Researcher: How does a nanobody grip a surface where acidic side chains surround a patch of proline, glycine and tyrosine? The target is a HicB family antitoxin from Phascolarctobacterium.

Target sequence: MYKNYLDNYIFPAIIEKNEKNYNIYFPDLPGCVASGEDIQQAVNQAKGALELHLWGMEQDDEVIPVPEYRDMHIAANETICFIDVNMFGIRAKMDNRSVKKTLSIPWYLNELAEKKKINFSQLLQRALRAQLGL

Starting nanobody: EVQLVESGGGLVQPGGSLRLSCAASGFNIRRVYVGWFRQAPGQEREFVAWINSAIGRTYYSDSAKGRFTISRDNAKNTVYLQMNSLKPEDTGVYFCAKANRYRRGPDAVDSWGQGTQVTVSS

Co-folded model of the target and the binder:
């Protein structure tokens, strides 16, 4: 009964071991799937898939289900894992809006940066992404 | 190759019942939505039902609630629509559909079956 989107989600995923690879799907989120040659790659792909799938649901005003852990049935070649995502990164990455910030910096840094024709906006964006783990 | 093959359509009298089947191949029904749409002549395809086969959760249109039941058999990779208390308004071609997200419009559908005719007439 969610009426608001969350900033953080945790969903159970089912890892299916095949002869040559691993497939992952989220039982509560049909269509959200990933694969990999090993478990680490498959789980990394699944984290990205979960982020994108949930973001897409938000953009389309879809209701995000509460996970139904109790009703899962898994086969002998399947394992359950729990994958978490934080939604701030993908929402920001997909938002094309720009905002203006007025800042003060030491005069000498400004003069040197201007002589080197540094793009302040791009430099600030890279620094912010690094600090935020994006 | 993704395929959805419907069967079970036919002619019935009002108040009668039919059971439609959708045999899926090329994908696992546990990983997507599988469901039914219907189309009356001259009209757009109309949502009837979805099932999340992994957990058994079902979704119905207002016209289907209480009369129709969607179900699945994961071992056979098959989805069913049990239609009871059929009315002339239920007449149309019933299409099996596959989608990656729950939405009621036909534009959300990734793949369609060829359809099976259901006719309800007195």
């Amino acid at each position: 009964m969610y009426k608001n989107y969350l900033d953080n989600y945790i969903f159970p995923a089912i890892i299916e071991k095949n002869e040559k690879n691993y497939n992952i799907y989220f039982p509560d989120l049909p269509g959200c799937v990933a694969s990999g040659e090993d478990i680490q790659q498959a789980v990394n792909q699944a984290k990205g898939a979960l982020e994108l799938h949930l973001w897409g649901m938000e953009q389309d005003d879809e209701v995000i289900p509460v996970p139904e852990y109790r009703d899962m049935h898994i086969a002998a070649n399947e394992t359950i894992c729990f994958i978490d995502v934080n939604m701030f990164g993908i929402r920001a990455k997909m938002d094309n809006r720009s905002v203006k910030k007025t800042l003060s910096i030491p005069w000498y840094l400004n003069e040197l940066a201007e002589k080197k024709k540094i793009n302040f906006s791009q430099l600030l964006q890279r620094a912010l992404r690094a600090q935020l783990g994006l | 190759e993704v395929q959805l093959v419907e069967s079970g359509g036919g002619l019935v009298q009002p108040g009668g019942s039919l059971r439609l089947s959708c045999a899926a191949s090329g994908f696992n029904i546990r990983r997507v939505y599988v469901g039914w749409f219907r189309q009356a002549p001259g009209q757009e395809r109309e949502f009837v039902a979805w099932i999340n086969s992994a957990i058994g959760r079902t979704y119905y249109s207002d016209s289907a609630k209480g009369r129709f039941t969607i179900s699945r058999d994961n071992a056979k990779n098959t989805v069913y629509l049990q239609m009871n208390s059929l009315k002339p308004e239920d007449t149309g071609v019933y299409f099996c559909a596959k989608a990656n997200r729950y939405r009621r419009g036909p534009d959300a559908v990734d793949s369609w079956g060829q359809g099976t005719q259901v006719t309800v007439s007195s």

Modeller: It has to satisfy charges while covering the uncharged patch. All structures and outcomes here are computed predictions about the interface, not measurements. Numbering runs sequentially along each chain, without an antibody scheme.

Researcher: What does changing the binder's tyrosine 33 to tryptophan in CDR1 do?

Modeller: The design ranks far below the start. Tyr33 rests against target Pro30, while the variant has no reliable pose, so contacts cannot explain the drop.

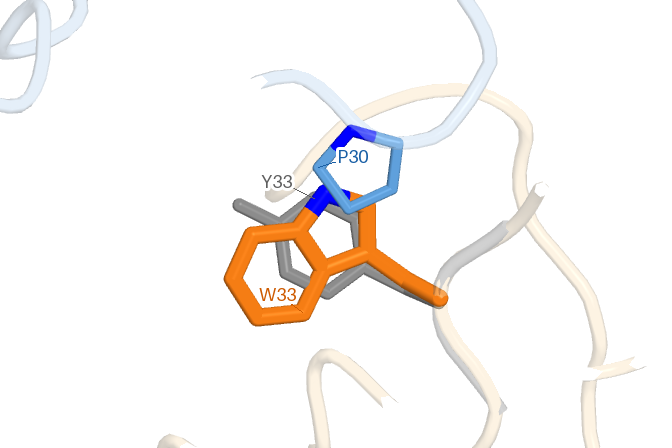
Tyrosine 33 to tryptophan near target Pro30, overlaid on the earlier pose, with the old side chain gray, the new orange and the target blue. Here and below, any dashes link polar atoms that lie close in one sampled model; some don't hold up in repeat predictions, and the text doesn't count them.

Researcher: And arginine 30 to serine and tyrosine 33 to arginine in CDR1, with arginine 101 to lysine in CDR3?

Modeller: The modelled interaction gets much weaker, with no dependable placement. Binder Arg30 originally pairs with target Glu78, and Arg101 with target Asp60 and Glu62. Serine cannot form a salt bridge, which may contribute.

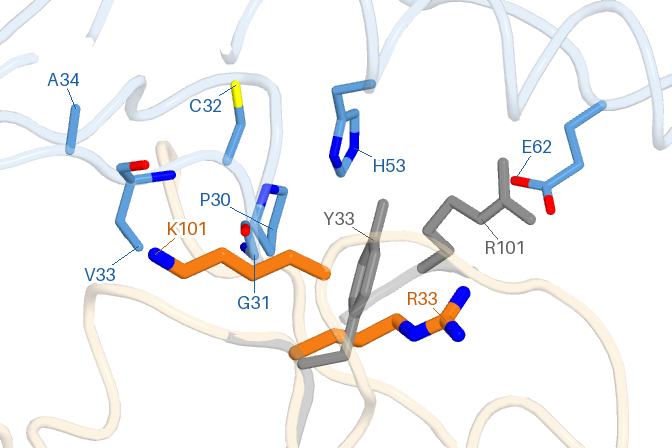
Arginine 101 to lysine and tyrosine 33 to arginine, overlaid near target Pro30, His53 and Glu62.

Researcher: What about asparagine 100 to serine in CDR3?

Modeller: The rank is essentially unchanged, so the start remains the current lead. Asn100 lies against target Gly31, whereas the shorter serine only grazes that area, suggesting this contact contributes little.

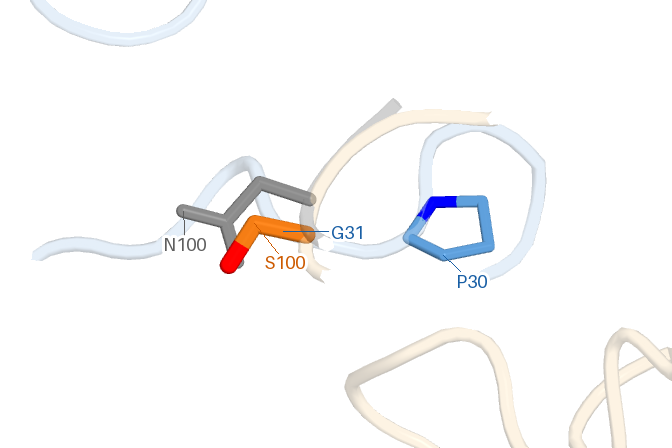
Asparagine 100 to serine beside target Pro30 and Gly31.

Researcher: Asparagine 52 to phenylalanine and alanine 54 to lysine in CDR2, plus tyrosine 102 to arginine in CDR3?

Modeller: That ranks far lower and lacks a convincing pose. Binder Asn52 hydrogen-bonds to the backbone of target Pro27, and Ala54 nestles against that proline. Phenylalanine cannot make that bond, and larger side chains may crowd the spot.

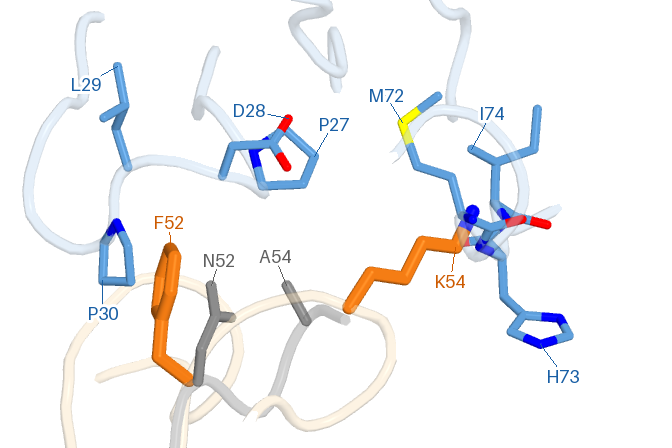
Alanine 54 to lysine and asparagine 52 to phenylalanine, overlaid near target Pro27, Asp28 and Pro30.

Researcher: How about arginine 31 to tyrosine and tyrosine 33 to phenylalanine in CDR1, with arginine 57 to phenylalanine in CDR2?

Modeller: A much weaker modelled interaction results, and the pose is uncertain. Binder Arg31 and Arg57 give up salt bridges to target Glu16 and Glu68, respectively, though this round cannot assign blame.

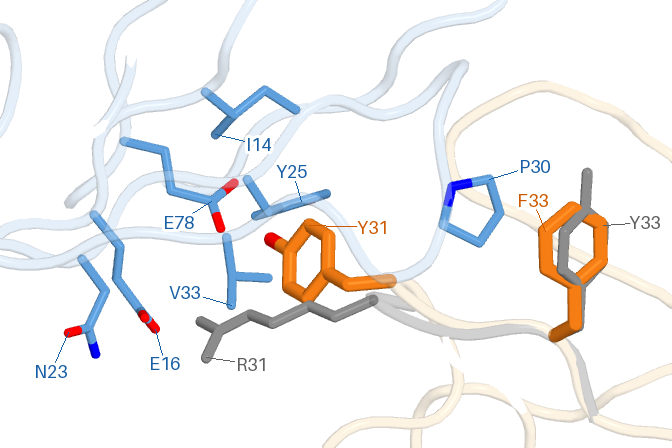
Arginine 31 to tyrosine and tyrosine 33 to phenylalanine, overlaid near target Glu16, Tyr25 and Pro30.

Researcher: And arginine 31 to tyrosine alone?

Modeller: The modelled interaction gets stronger, making this the current lead. Tyr31 trades the salt bridge with target Glu16 for a hydrogen bond and packing. It keeps contact with target Tyr25 and Val33, and the backbone hydrogen bond to Gly31. A ring with a polar tip plausibly suits this partly nonpolar surface, and the previous drop apparently involves the accompanying replacements.

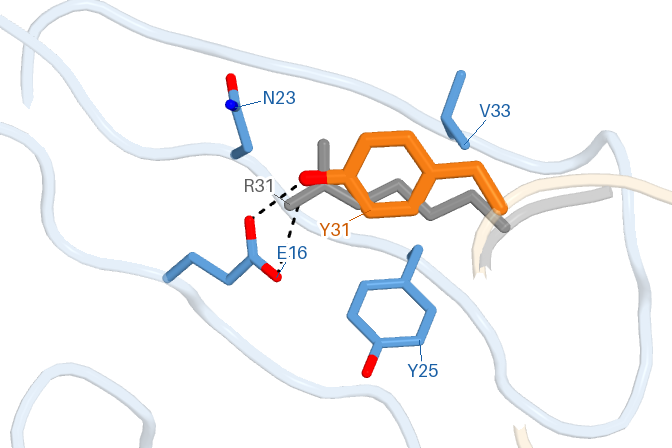
Arginine 31 to tyrosine among target Glu16, Tyr25 and Val33.

Researcher: From there, tyrosine 33 to tryptophan, isoleucine 55 to tryptophan in CDR2, and arginine 101 to tyrosine?

Modeller: It falls far below the current lead, without a trustworthy pose. Binder Ile55 normally leans on target Pro27, while Arg101 supplies charge to target Asp60 and Glu62. Losing that charge is one possible cause.

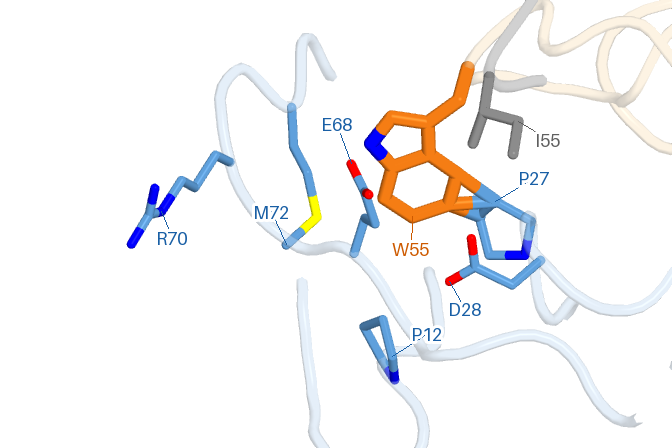
Isoleucine 55 to tryptophan near target Pro27, Asp28 and Glu68.

Researcher: What of asparagine 28 to tyrosine in CDR1, tyrosine 31 to lysine and arginine 101 to phenylalanine?

Modeller: This ranks far lower, with placement unresolved. Binder Asn28 only brushes target Glu16, so removing Tyr31's ring and Arg101's salt bridges seems likelier to matter.

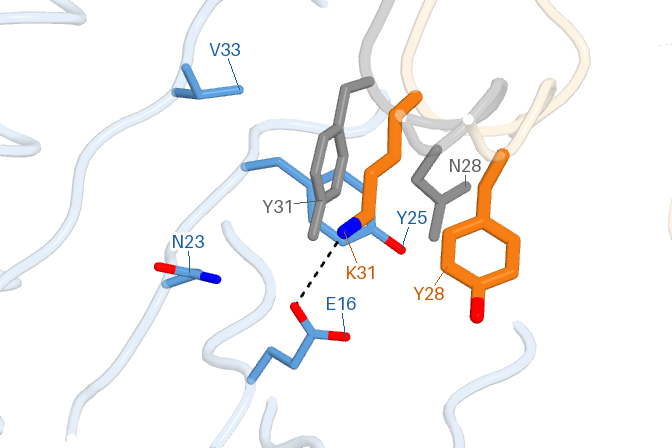
Tyrosine 31 to lysine and asparagine 28 to tyrosine near target Glu16 and Tyr25.

Researcher: Isoleucine 55 to arginine by itself?

Modeller: The modelled interaction weakens sharply. Isoleucine covers target Pro27, and arginine yields no reliable pose despite the acidic residues nearby. The contacts leave this unexplained.

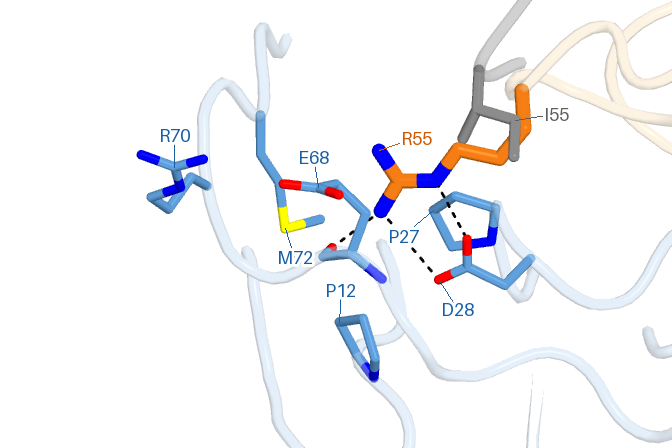
Isoleucine 55 to arginine near target Pro27, Asp28 and Glu68.

Researcher: Tyrosine 33 to phenylalanine, isoleucine 55 to glycine and arginine 101 to tryptophan?

Modeller: Together they rank far lower, and no clear pose emerges. Glycine has no side chain to cover target Pro27, and tryptophan no charge for target Asp60 and Glu62. Either loss could contribute.

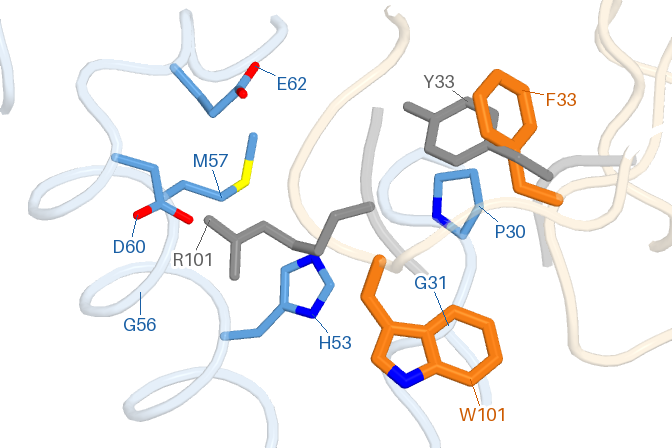
Arginine 101 to tryptophan and tyrosine 33 to phenylalanine near target Pro30, Asp60 and Glu62.

Researcher: How do tyrosine 31 to asparagine, arginine 101 to lysine and tyrosine 102 to tryptophan fare?

Modeller: The modelled interaction is far weaker, its geometry uncertain. Asparagine removes the ring lying against target Tyr25 and Val33. Lysine keeps the charge but may not reproduce arginine's hydrogen bond to the backbone of target Gly56.

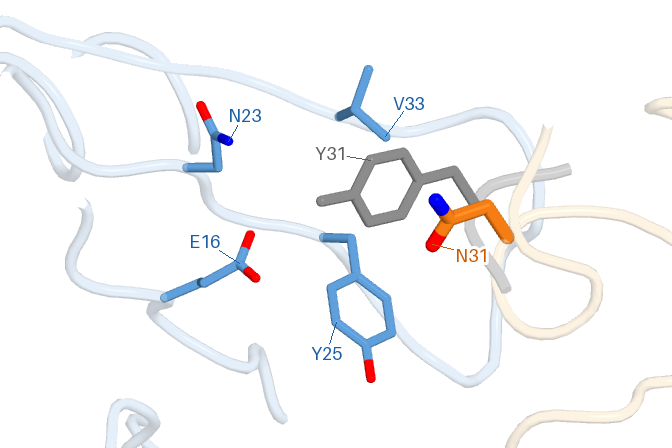
Tyrosine 31 to asparagine near target Glu16, Tyr25 and Val33.

Researcher: Arginine 30 to tyrosine, isoleucine 55 to histidine and arginine 57 to asparagine?

Modeller: The rank drops steeply, with no credible pose. In the current lead, Arg30 pairs with target Glu16 and Glu78, and Arg57 with target Glu68. Removing both charges probably suits this acidic surface poorly.

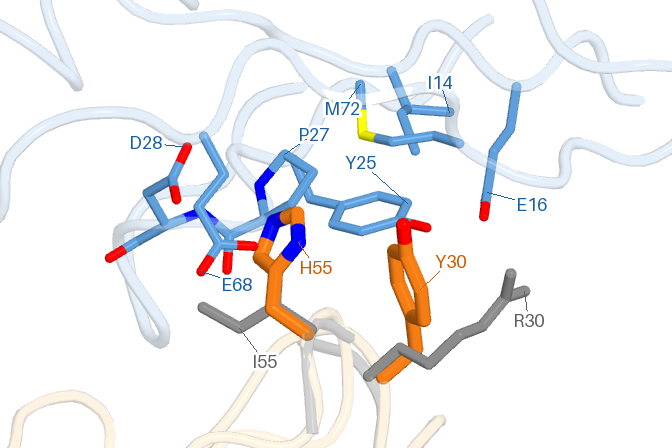
Isoleucine 55 to histidine and arginine 30 to tyrosine, overlaid near target Glu16, Tyr25 and Pro27.

Researcher: What about tyrosine 31 to phenylalanine, asparagine 100 to histidine and tyrosine 102 to asparagine?

Modeller: It ranks about level, and the current lead stays. Phe31 keeps target Tyr25 and the backbone bond to Gly31 but loses Glu16 and Val33. Binder His100 and Asn102 contact much what their predecessors do, while Arg103 adds packing against target Glu62. The ring at 31 may suffice, unless the other changes compensate.

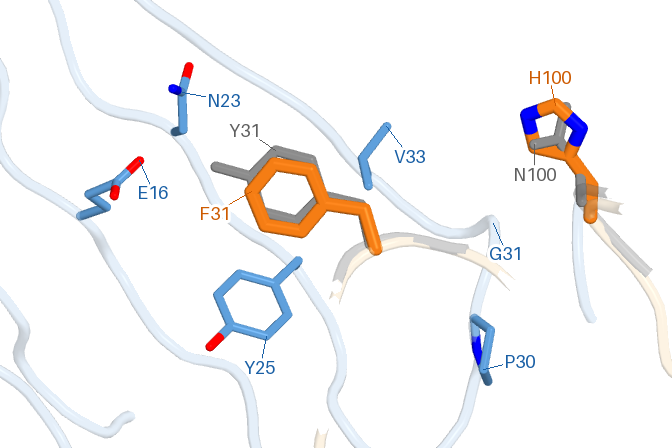
Tyrosine 31 to phenylalanine and asparagine 100 to histidine near target Tyr25 and Gly31.

Researcher: And tyrosine 33 to tryptophan alone, now alongside binder Tyr31?

Modeller: Again the modelled interaction gets much weaker. Tyrosine's contact with target Pro30 gives way to an uncertain pose, with no evident reason.

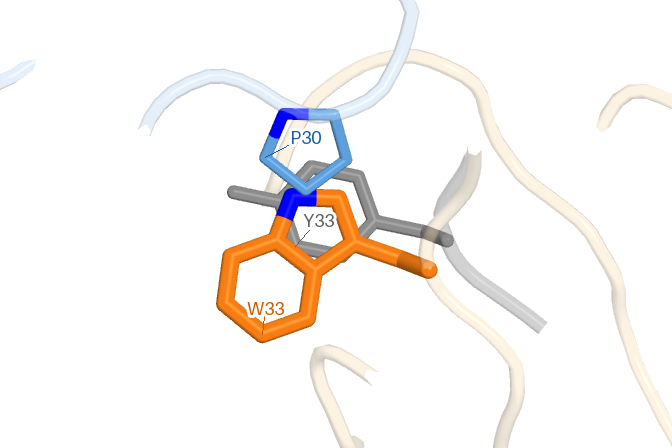
Tyrosine 33 to tryptophan beside target Pro30.

Researcher: Tyrosine 33 to tryptophan and isoleucine 55 to arginine, with tyrosine 59 to tryptophan in CDR2?

Modeller: This ranks higher and becomes the current lead. Trp33 rests on target Pro30. Arg55 keeps contact with target Pro27, forms a salt bridge with Asp28, lies against Glu68 and hydrogen-bonds to the backbones of Glu68 and Asp71. Its long stem and charged tip appear to serve both kinds of surface. Binder Arg57 also gains a salt bridge to target Asp28.

Yet Trp33 and Arg55 each rank far lower alone, and neither residue at binder position 59 steadily touches the target. The gain belongs to the combination, and the contacts do not explain that dependence.

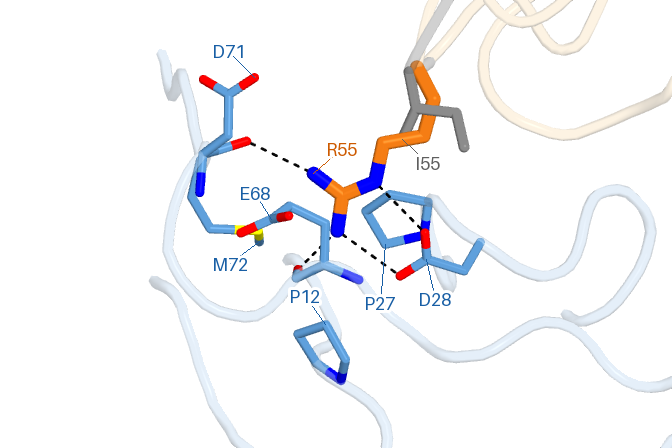
Isoleucine 55 to arginine among target Pro27, Asp28, Glu68 and Asp71.

Researcher: Which design is best overall?

Modeller: That one, carrying Tyr31, Trp33, Arg55 and Trp59. It ranks far above the start, with moderate confidence in its predicted interface.

Its sequence: EVQLVESGGGLVQPGGSLRLSCAASGFNIRYVWVGWFRQAPGQEREFVAWINSARGRTWYSDSAKGRFTISRDNAKNTVYLQMNSLKPEDTGVYFCAKANRYRRGPDAVDSWGQGTQVTVSS

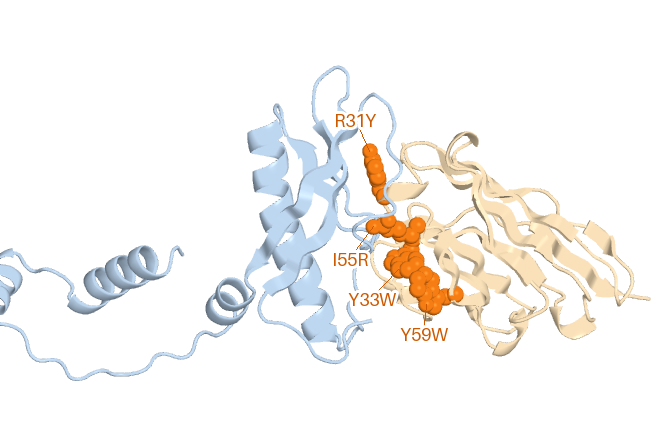
The whole complex, with the target pale blue, the binder pale orange and side chains changed from the start as orange spheres.

Researcher: What does this target want from a binder?

Modeller: The predictions favor arginines facing its acidic residues: binder Arg30 at target Glu16 and Glu78, Arg55 and Arg57 at target Asp28, and Arg101 and Arg103 at target Asp60 and Glu62. They also favor aromatic rings, with binder Tyr31 against target Tyr25 and another ring at 33 against target Pro30. Compact Asn52 and Ala54 fit beside target Pro27, while binder position 100 appears tolerant.

They disfavor replacing binder Arg30, Arg57 or Arg101, or enlarging 52 and 54, although that evidence comes entirely from combined replacements. They also disfavor introducing Trp33 or Arg55 alone, since these rank higher only together and alongside Trp59.